The binder covers a largely nonpolar helical surface, edged by histidines and a proline-rich loop, on a HEAT repeat protein from Actinoallomurus bryophytorum.

Target sequence: MRAEAVRAVRRLGGSLTQIVGMLADPAPVVVRAVNAALRTEPSAVPVAQLWELLAADSPAHVRLGAYERLRTSDTWTRVHVDLHLLAAHDVELGHRAHADLTAWLQGGAATTYRKPSPEAL

Starting design, an 86-residue, three-helix minibinder: MSERDRERVERSKRRFEELKKEYEEAAGRLPDEYKPLARMILRQFEADFNALLEEHVRSGGTPRSQRDVQRALELLQRIVESLRAR

This is the structural model for those sequences.
Amino acid sequence: MRAEAVRAVRRLGGSLTQIVGMLADPAPVVVRAVNAALRTEPSAVPVAQLWELLAADSPAHVRLGAYERLRTSDTWTRVHVDLHLLAAHDVELGHRAHADLTAWLQGGAATTYRKPSPEAL
Amino acid sequence: MSERDRERVERSKRRFEELKKEYEEAAGRLPDEYKPLARMILRQFEADFNALLEEHVRSGGTPRSQRDVQRALELLQRIVESLRAR
Repeated sequence: MRAEAVRAVRRLGGSLTQIVGMLADPAPVVVRAVNAALRTEPSAVPVAQLWELLAADSPAHVRLGAYERLRTSDTWTRVHVDLHLLAAHDVELGHRAHADLTAWLQGGAATTYRKPSPEAL
Repeated sequence: MSERDRERVERSKRRFEELKKEYEEAAGRLPDEYKPLARMILRQFEADFNALLEEHVRSGGTPRSQRDVQRALELLQRIVESLRAR
């Protein structure tokens, strides 16, 4: 039901800010639907809010969604969140962080000049 | 470029070297398997920082290029703080 509401807002062209609070929804299907809707609107959620959702006491599916938003924000934020999770020995996301940094360094993005985004601060 | 702008560039370089040392110390606490990765990441940050600094100098010290240099320093500071929280 709530996942259908997210898809309906997206289908009708409604403001994605109305569904940002659902990034913390207890149902994984809802959080996945919000994440999909937000893929085209990277600035819809402030980076600081995503960091709050990443907190260790958040549900694993919420943390995964927040991590995906942070990782796809900009290069500096991506590297920051990945290093944070590695330093924390994060049991849920540490392996993803390691794989992501490895992929970043092996890909052309590691050699490409990048500017920090305003939201990373 | 003015004397004041040149001094800002030198201060930014010194600040980056300070943060680089702090990063290296904090990364030394990571599991050994991650240390080469942490070093490669720092090399990329340094390359990106130097590119931002060169653009700032090339542009004659625009407000935008100055903000970009400061944001890079601030982000590296936050990364060091995250690593130290371990």

Binder helix 2 lies against the target's Leu101, Trp104 and Leu105, while helix 3 covers its Trp76, His80 and the loop from Lys115 to Leu121. All structures and effects on binding are computed, not measured. Each round alters the parent, the best design so far.

## Round 1: Y34W, I41F

Binder Tyr34 rests on target Leu86 and His98, and Ile41 sits among target Leu83, Leu101 and Leu105. With both enlarged, the design underperforms badly in silico and has no reliable pose. The bigger rings may overfill this leucine patch.

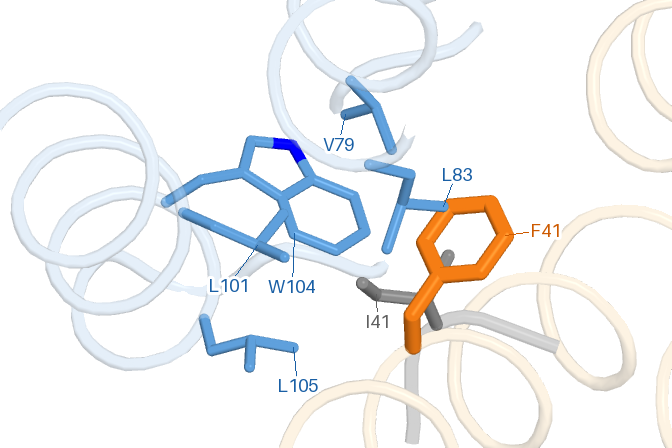
I41F beside target Leu83, Leu101 and Leu105, with the old side chain gray, the new one orange and target residues blue. In every panel, a dashed line is a polar contact in that particular model; the text follows the consensus of the predictions, so the two can differ.

## Round 2: M40R, Q44E, L83F

Binder Met40 touches target Leu105, and Gln44 meets target Trp104 and hydrogen-bonds to the Ala110 backbone. The binder's own Leu83 grazes target Leu83 and Ala87. This variant comes out behind in the prediction, its placement uncertain. One possible cost is a charged arginine beside a leucine.

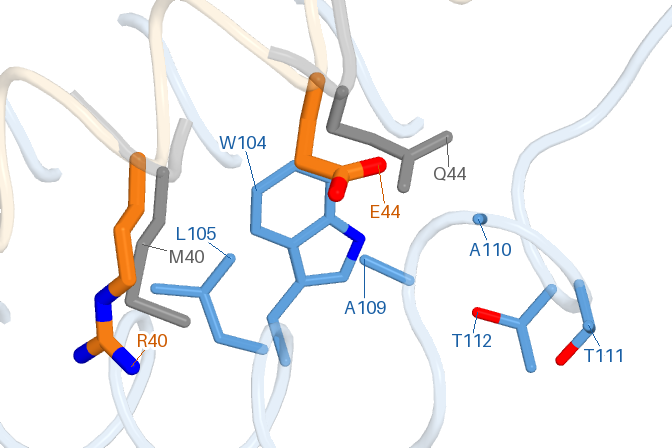
Q44E and M40R near target Trp104, Leu105 and Ala110.

## Round 3: L52Y, D68M, R78M

All three positions face the target's loop: Leu52 touches its Tyr113, Asp68 pairs with its Lys115, and Arg78 reaches its Ala120 backbone and Leu121. The changes underperform in silico, leaving no dependable contacts to inspect. Methionine cannot replace the salt bridge or the backbone hydrogen bond, which may contribute.

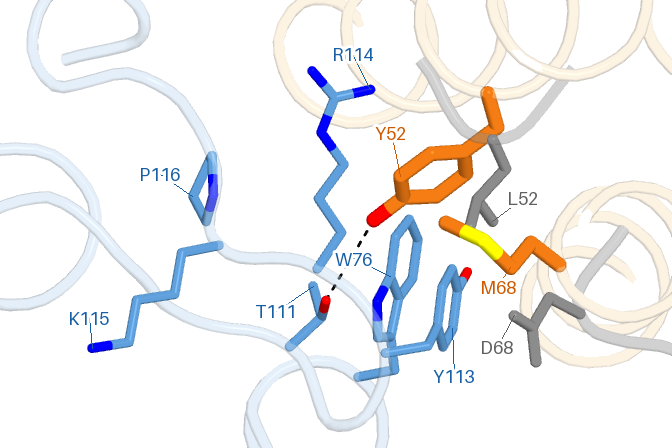
L52Y and D68M near target Tyr113 and Lys115.

## Round 4: I79K, S82V

Binder Ile79 leans on target His80, while Ser82 hydrogen-bonds to that histidine and touches target His84. The prediction puts this pair far behind, without a settled pose. A partly buried lysine and a missing hydroxyl could both suit the histidines poorly.

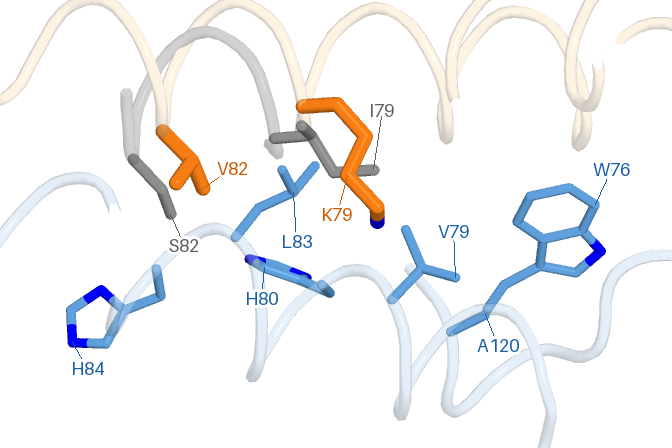
I79K and S82V near target His80 and His84.

## Round 5: I41T, S82D

These changes replace binder Ile41, in the target's leucine patch, and Ser82, beside its histidines. The design comes out about level in the prediction, so the parent stays. Thr41 only brushes the patch, and Asp82 hydrogen-bonds to target His84. Both may be tolerated, or one may offset the other.

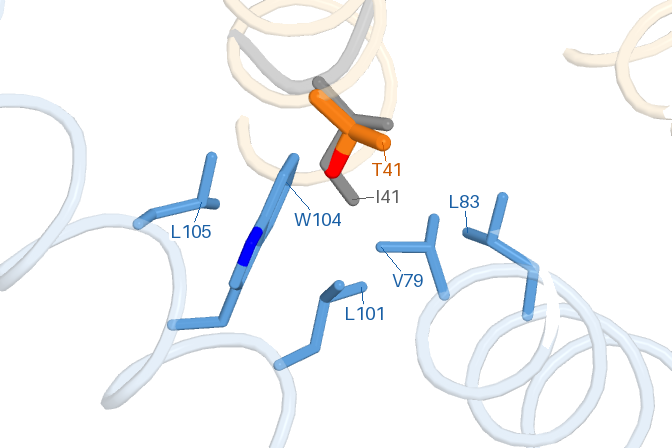
I41T among target Leu83, Leu101 and Leu105.

## Round 6: Q44N, I79W

Binder Gln44, which contacts target Trp104 and Ala110, is shortened, and Ile79, on target His80, is enlarged. In silico, the result underperforms by a wide margin. No trustworthy pose emerges, but asparagine may fall short of the backbone, and tryptophan may crowd the histidine.

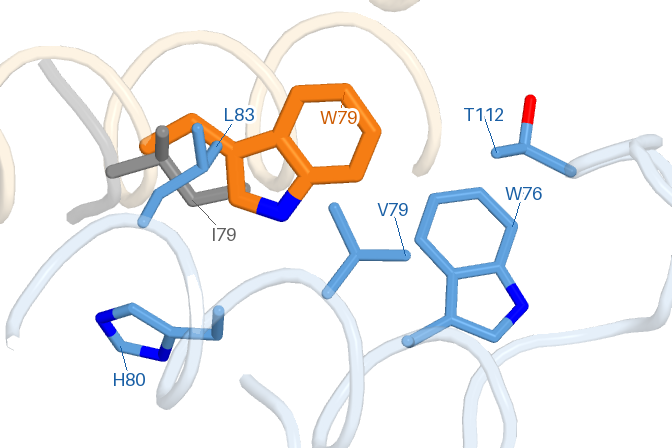
I79W near target Trp76, His80 and Leu83.

## Round 7: Q44L, A72L

Leucines replace binder Gln44, hydrogen-bonded to target Ala110, and Ala72, tucked against target Trp76. The variant comes out behind in the prediction and cannot be placed reliably. Losing the hydrogen bond or crowding the tryptophan could explain this.

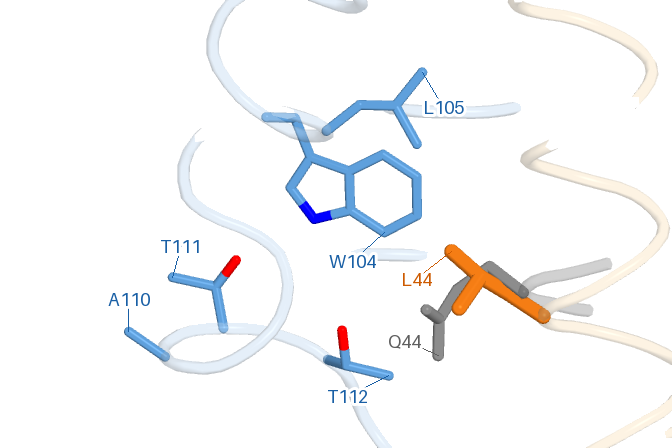
Q44L near target Trp104 and Ala110.

## Round 8: L75A, L83A

Binder Leu75 lies between target Trp76 and Leu121, whereas binder Leu83 makes only glancing contact. Trimming both gives a design that greatly underperforms in silico, with no clear pose. The missing bulk probably supported the interface, the binder's own fold, or both.

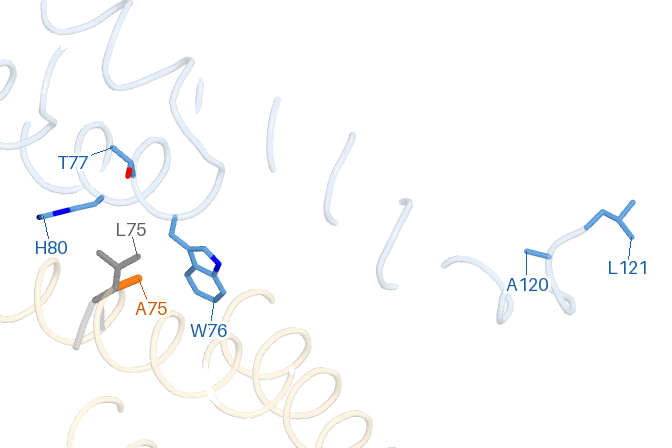
L75A near target Trp76 and Leu121.

## Round 9: Q44E, R86A

The parent is still the starting design, with Gln44 on target Trp104 and Ala110, and Arg86 on target Ala87 and Ala88. This pair outperforms it in silico and is carried forward.

Glu44 stays on the tryptophan and trades the backbone hydrogen bond for a salt bridge to target Arg114. Ala86 keeps both alanine contacts. Elsewhere, binder Phe45 loses target Val79, and binder Ala72 loses target Trp76. The charge pair is a plausible reason for the gain, but Q44E also belonged to the losing set in round 2, and neither change is tested alone.

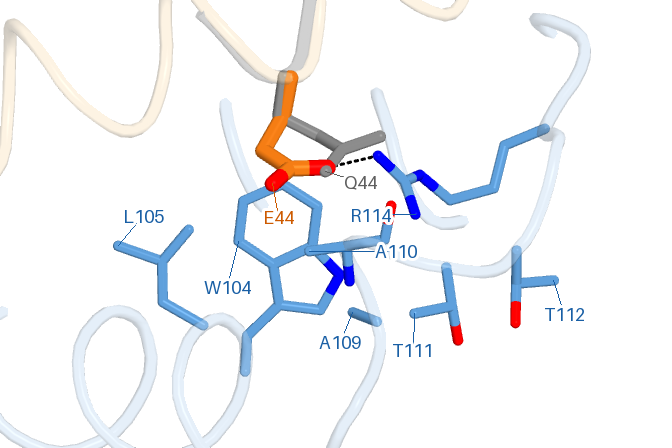
Q44E near target Trp104, Ala110 and Arg114.

## Round 10: L37F, E44V, L52V

Binder Leu37 covers target Leu101 and Leu105, Glu44 pairs with target Arg114, and Leu52 now touches target Lys115. The variant falls far behind in the prediction, its pose unresolved. Valine cannot form the salt bridge, and two beta-branched residues may also destabilize helix 2.

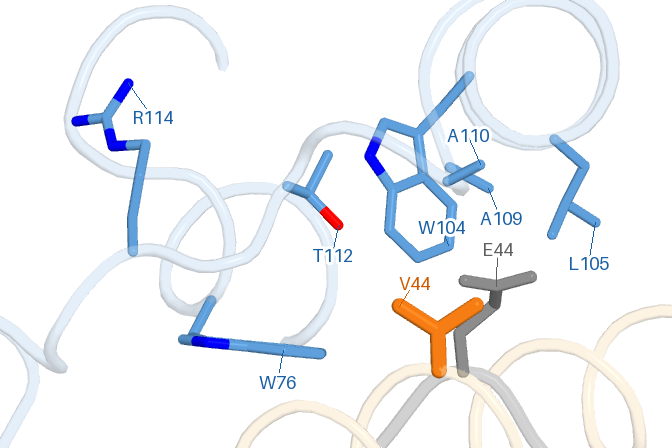
E44V near target Trp104 and Arg114.

## Round 11: L37R, E44Q, R71I

Binder Leu37 sits on the target's leucines, Glu44 on its Trp104 and Arg114, and Arg71 on its Pro118 and Leu121. Together the replacements underperform heavily in silico and yield no credible pose. Glutamine was workable at position 44 in the starting design, so suspicion falls more on charge in the leucine patch or poorer loop packing.

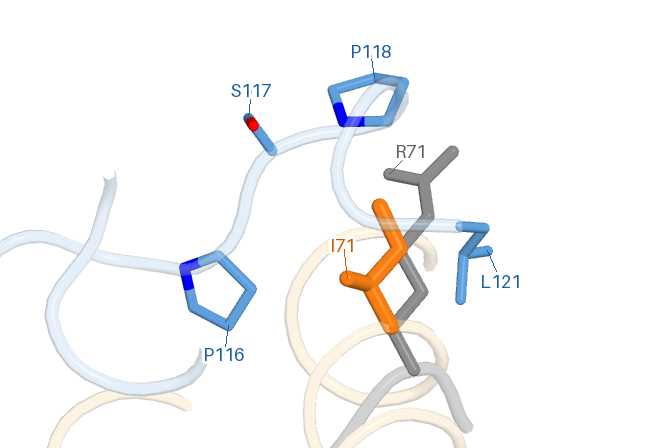
R71I near target Pro118 and Leu121.

## Round 12: Y23R, E44S, F45W

Binder Tyr23 skims target Leu83, Glu44 engages target Trp104 and Arg114, and Phe45 rests on target Trp76. The design comes out far behind in the prediction, with its contacts undetermined. Serine gives up the charge pair, and a larger ring at position 45 may not fit.

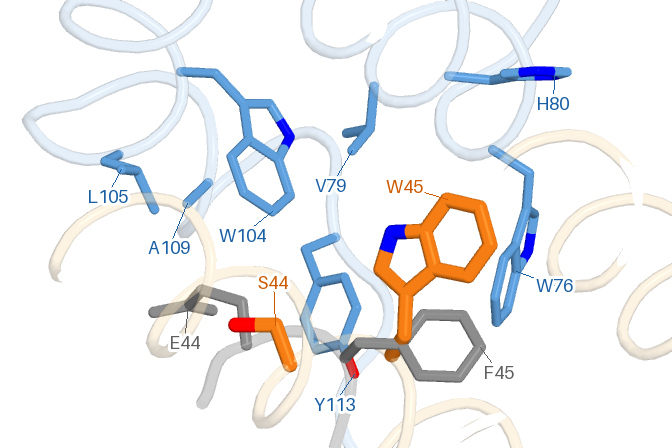
E44S and F45W near target Trp76 and Trp104.

## Round 13: F45Q, L75I

Binder Phe45 and Leu75 both press on target Trp76, and Leu75 also reaches target Pro116 and Leu121. The variant outperforms the parent by a wide margin in silico and replaces it.

Gln45 and Ile75 both stay on that tryptophan, joined by binder Phe49 and Leu52, while binder Ile41 gains target Trp104. Binder Asp68 loses its salt bridge, and Glu74 its contact with target Leu121. A slimmer residue at 45 may let helix 2 settle closer to both tryptophans, though the reshaped side chain at 75 could matter as much.

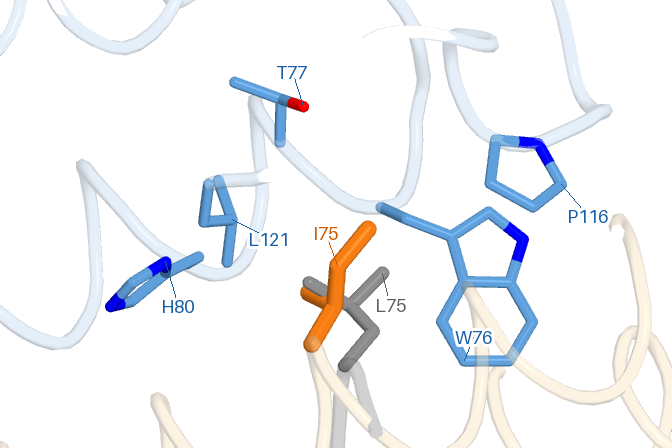
L75I near target Trp76, Pro116 and Leu121.

## Round 14: D5V, E24I, L52M

Binder Asp5 and Glu24, on helix 1, have no lasting target contact, while Leu52 touches target Trp76, Lys115 and Pro116. This set comes out ahead in the prediction and becomes the parent.

Met52 keeps the tryptophan and proline. Binder Asp48 switches from packing against target Trp76 to hydrogen-bonding with it, and Ile41 loses target Leu105. Flexible methionine may allow that adjustment, but the contacts cannot show what the helix 1 changes contribute.

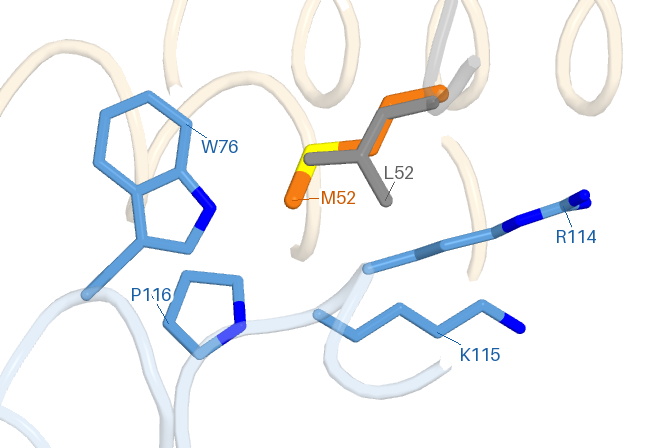
L52M near target Trp76 and Pro116.

## Round 15: Q45A, R78G

Binder Gln45 now spans target Trp76 and Trp104, and Arg78 lies on target His80. Cut back at both positions, the design underperforms sharply in silico. Ala45 retains only Trp76, which binder Phe49 loses. New hydrogen bonds join the Gly78 backbone to target His80 and binder Asp48 to the target's Tyr113 backbone. They apparently cannot offset the lost packing, and glycine may loosen helix 3.

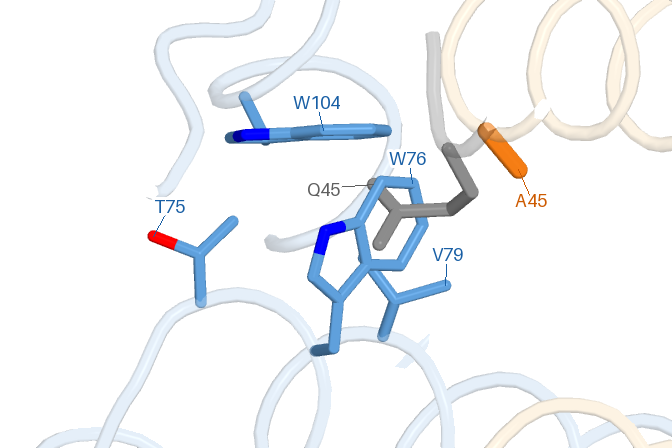
Q45A near target Trp76 and Trp104.

## Round 16: K13R, E33R

Neither binder Lys13 nor Glu33 touches the target consistently. The variant performs about the same in silico, and the parent is kept. Neither arginine finds a steady partner on the target, which fits that result.

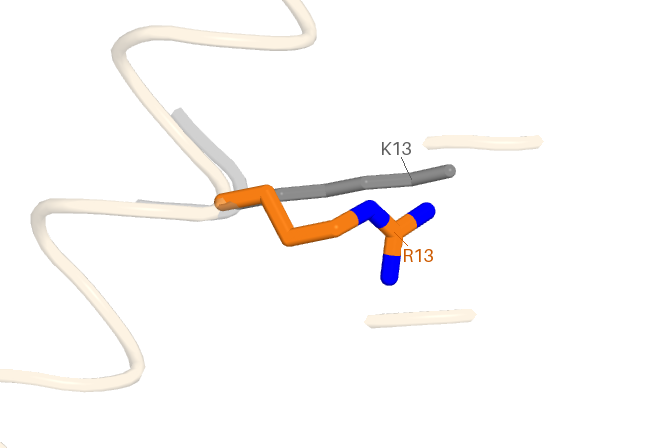
K13R, with no target residue close enough to draw.

## What the target wants

The best design comes from round 14. It carries D5V, E24I, Q44E, F45Q, L52M, L75I and R86A, and comes out far ahead of the start in the prediction, with a confidently modelled interface.

Final sequence: MSERVRERVERSKRRFEELKKEYIEAAGRLPDEYKPLARMILREQEADFNAMLEEHVRSGGTPRSQRDVQRALEILQRIVESLRAA

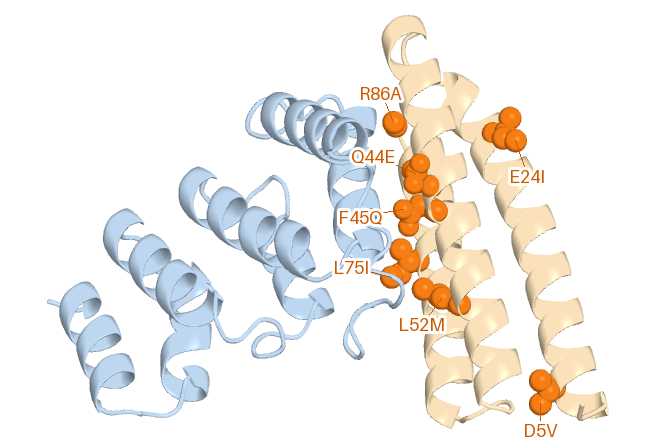
The final complex, with the target pale blue, the binder pale orange and side chains that differ from the start as orange spheres.

The predictions favor surrounding target Trp76 with binder Gln45, Phe49, Met52, a small Ala72 and Ile75, plus a hydrogen bond from Asp48. On the target's leucines they favor binder Tyr34 and medium-sized nonpolar residues at 37, 40 and 41, although Thr41 holds level alongside Asp82. Binder Glu44 suits target Trp104, but its salt bridge to Arg114 is absent from the final model. The target's histidines take binder Arg78, Ile79 and a small hydrogen-bonding residue at 82, while its loop takes Asp68 and Arg71.

Because changes always came in groups, the cautions are inferences. The predictions disfavor larger rings at binder positions 34, 37, 41, 45 and 79, positive charge at 37, 40 and 79, and stripping back the side chains at 45, 75 and 78.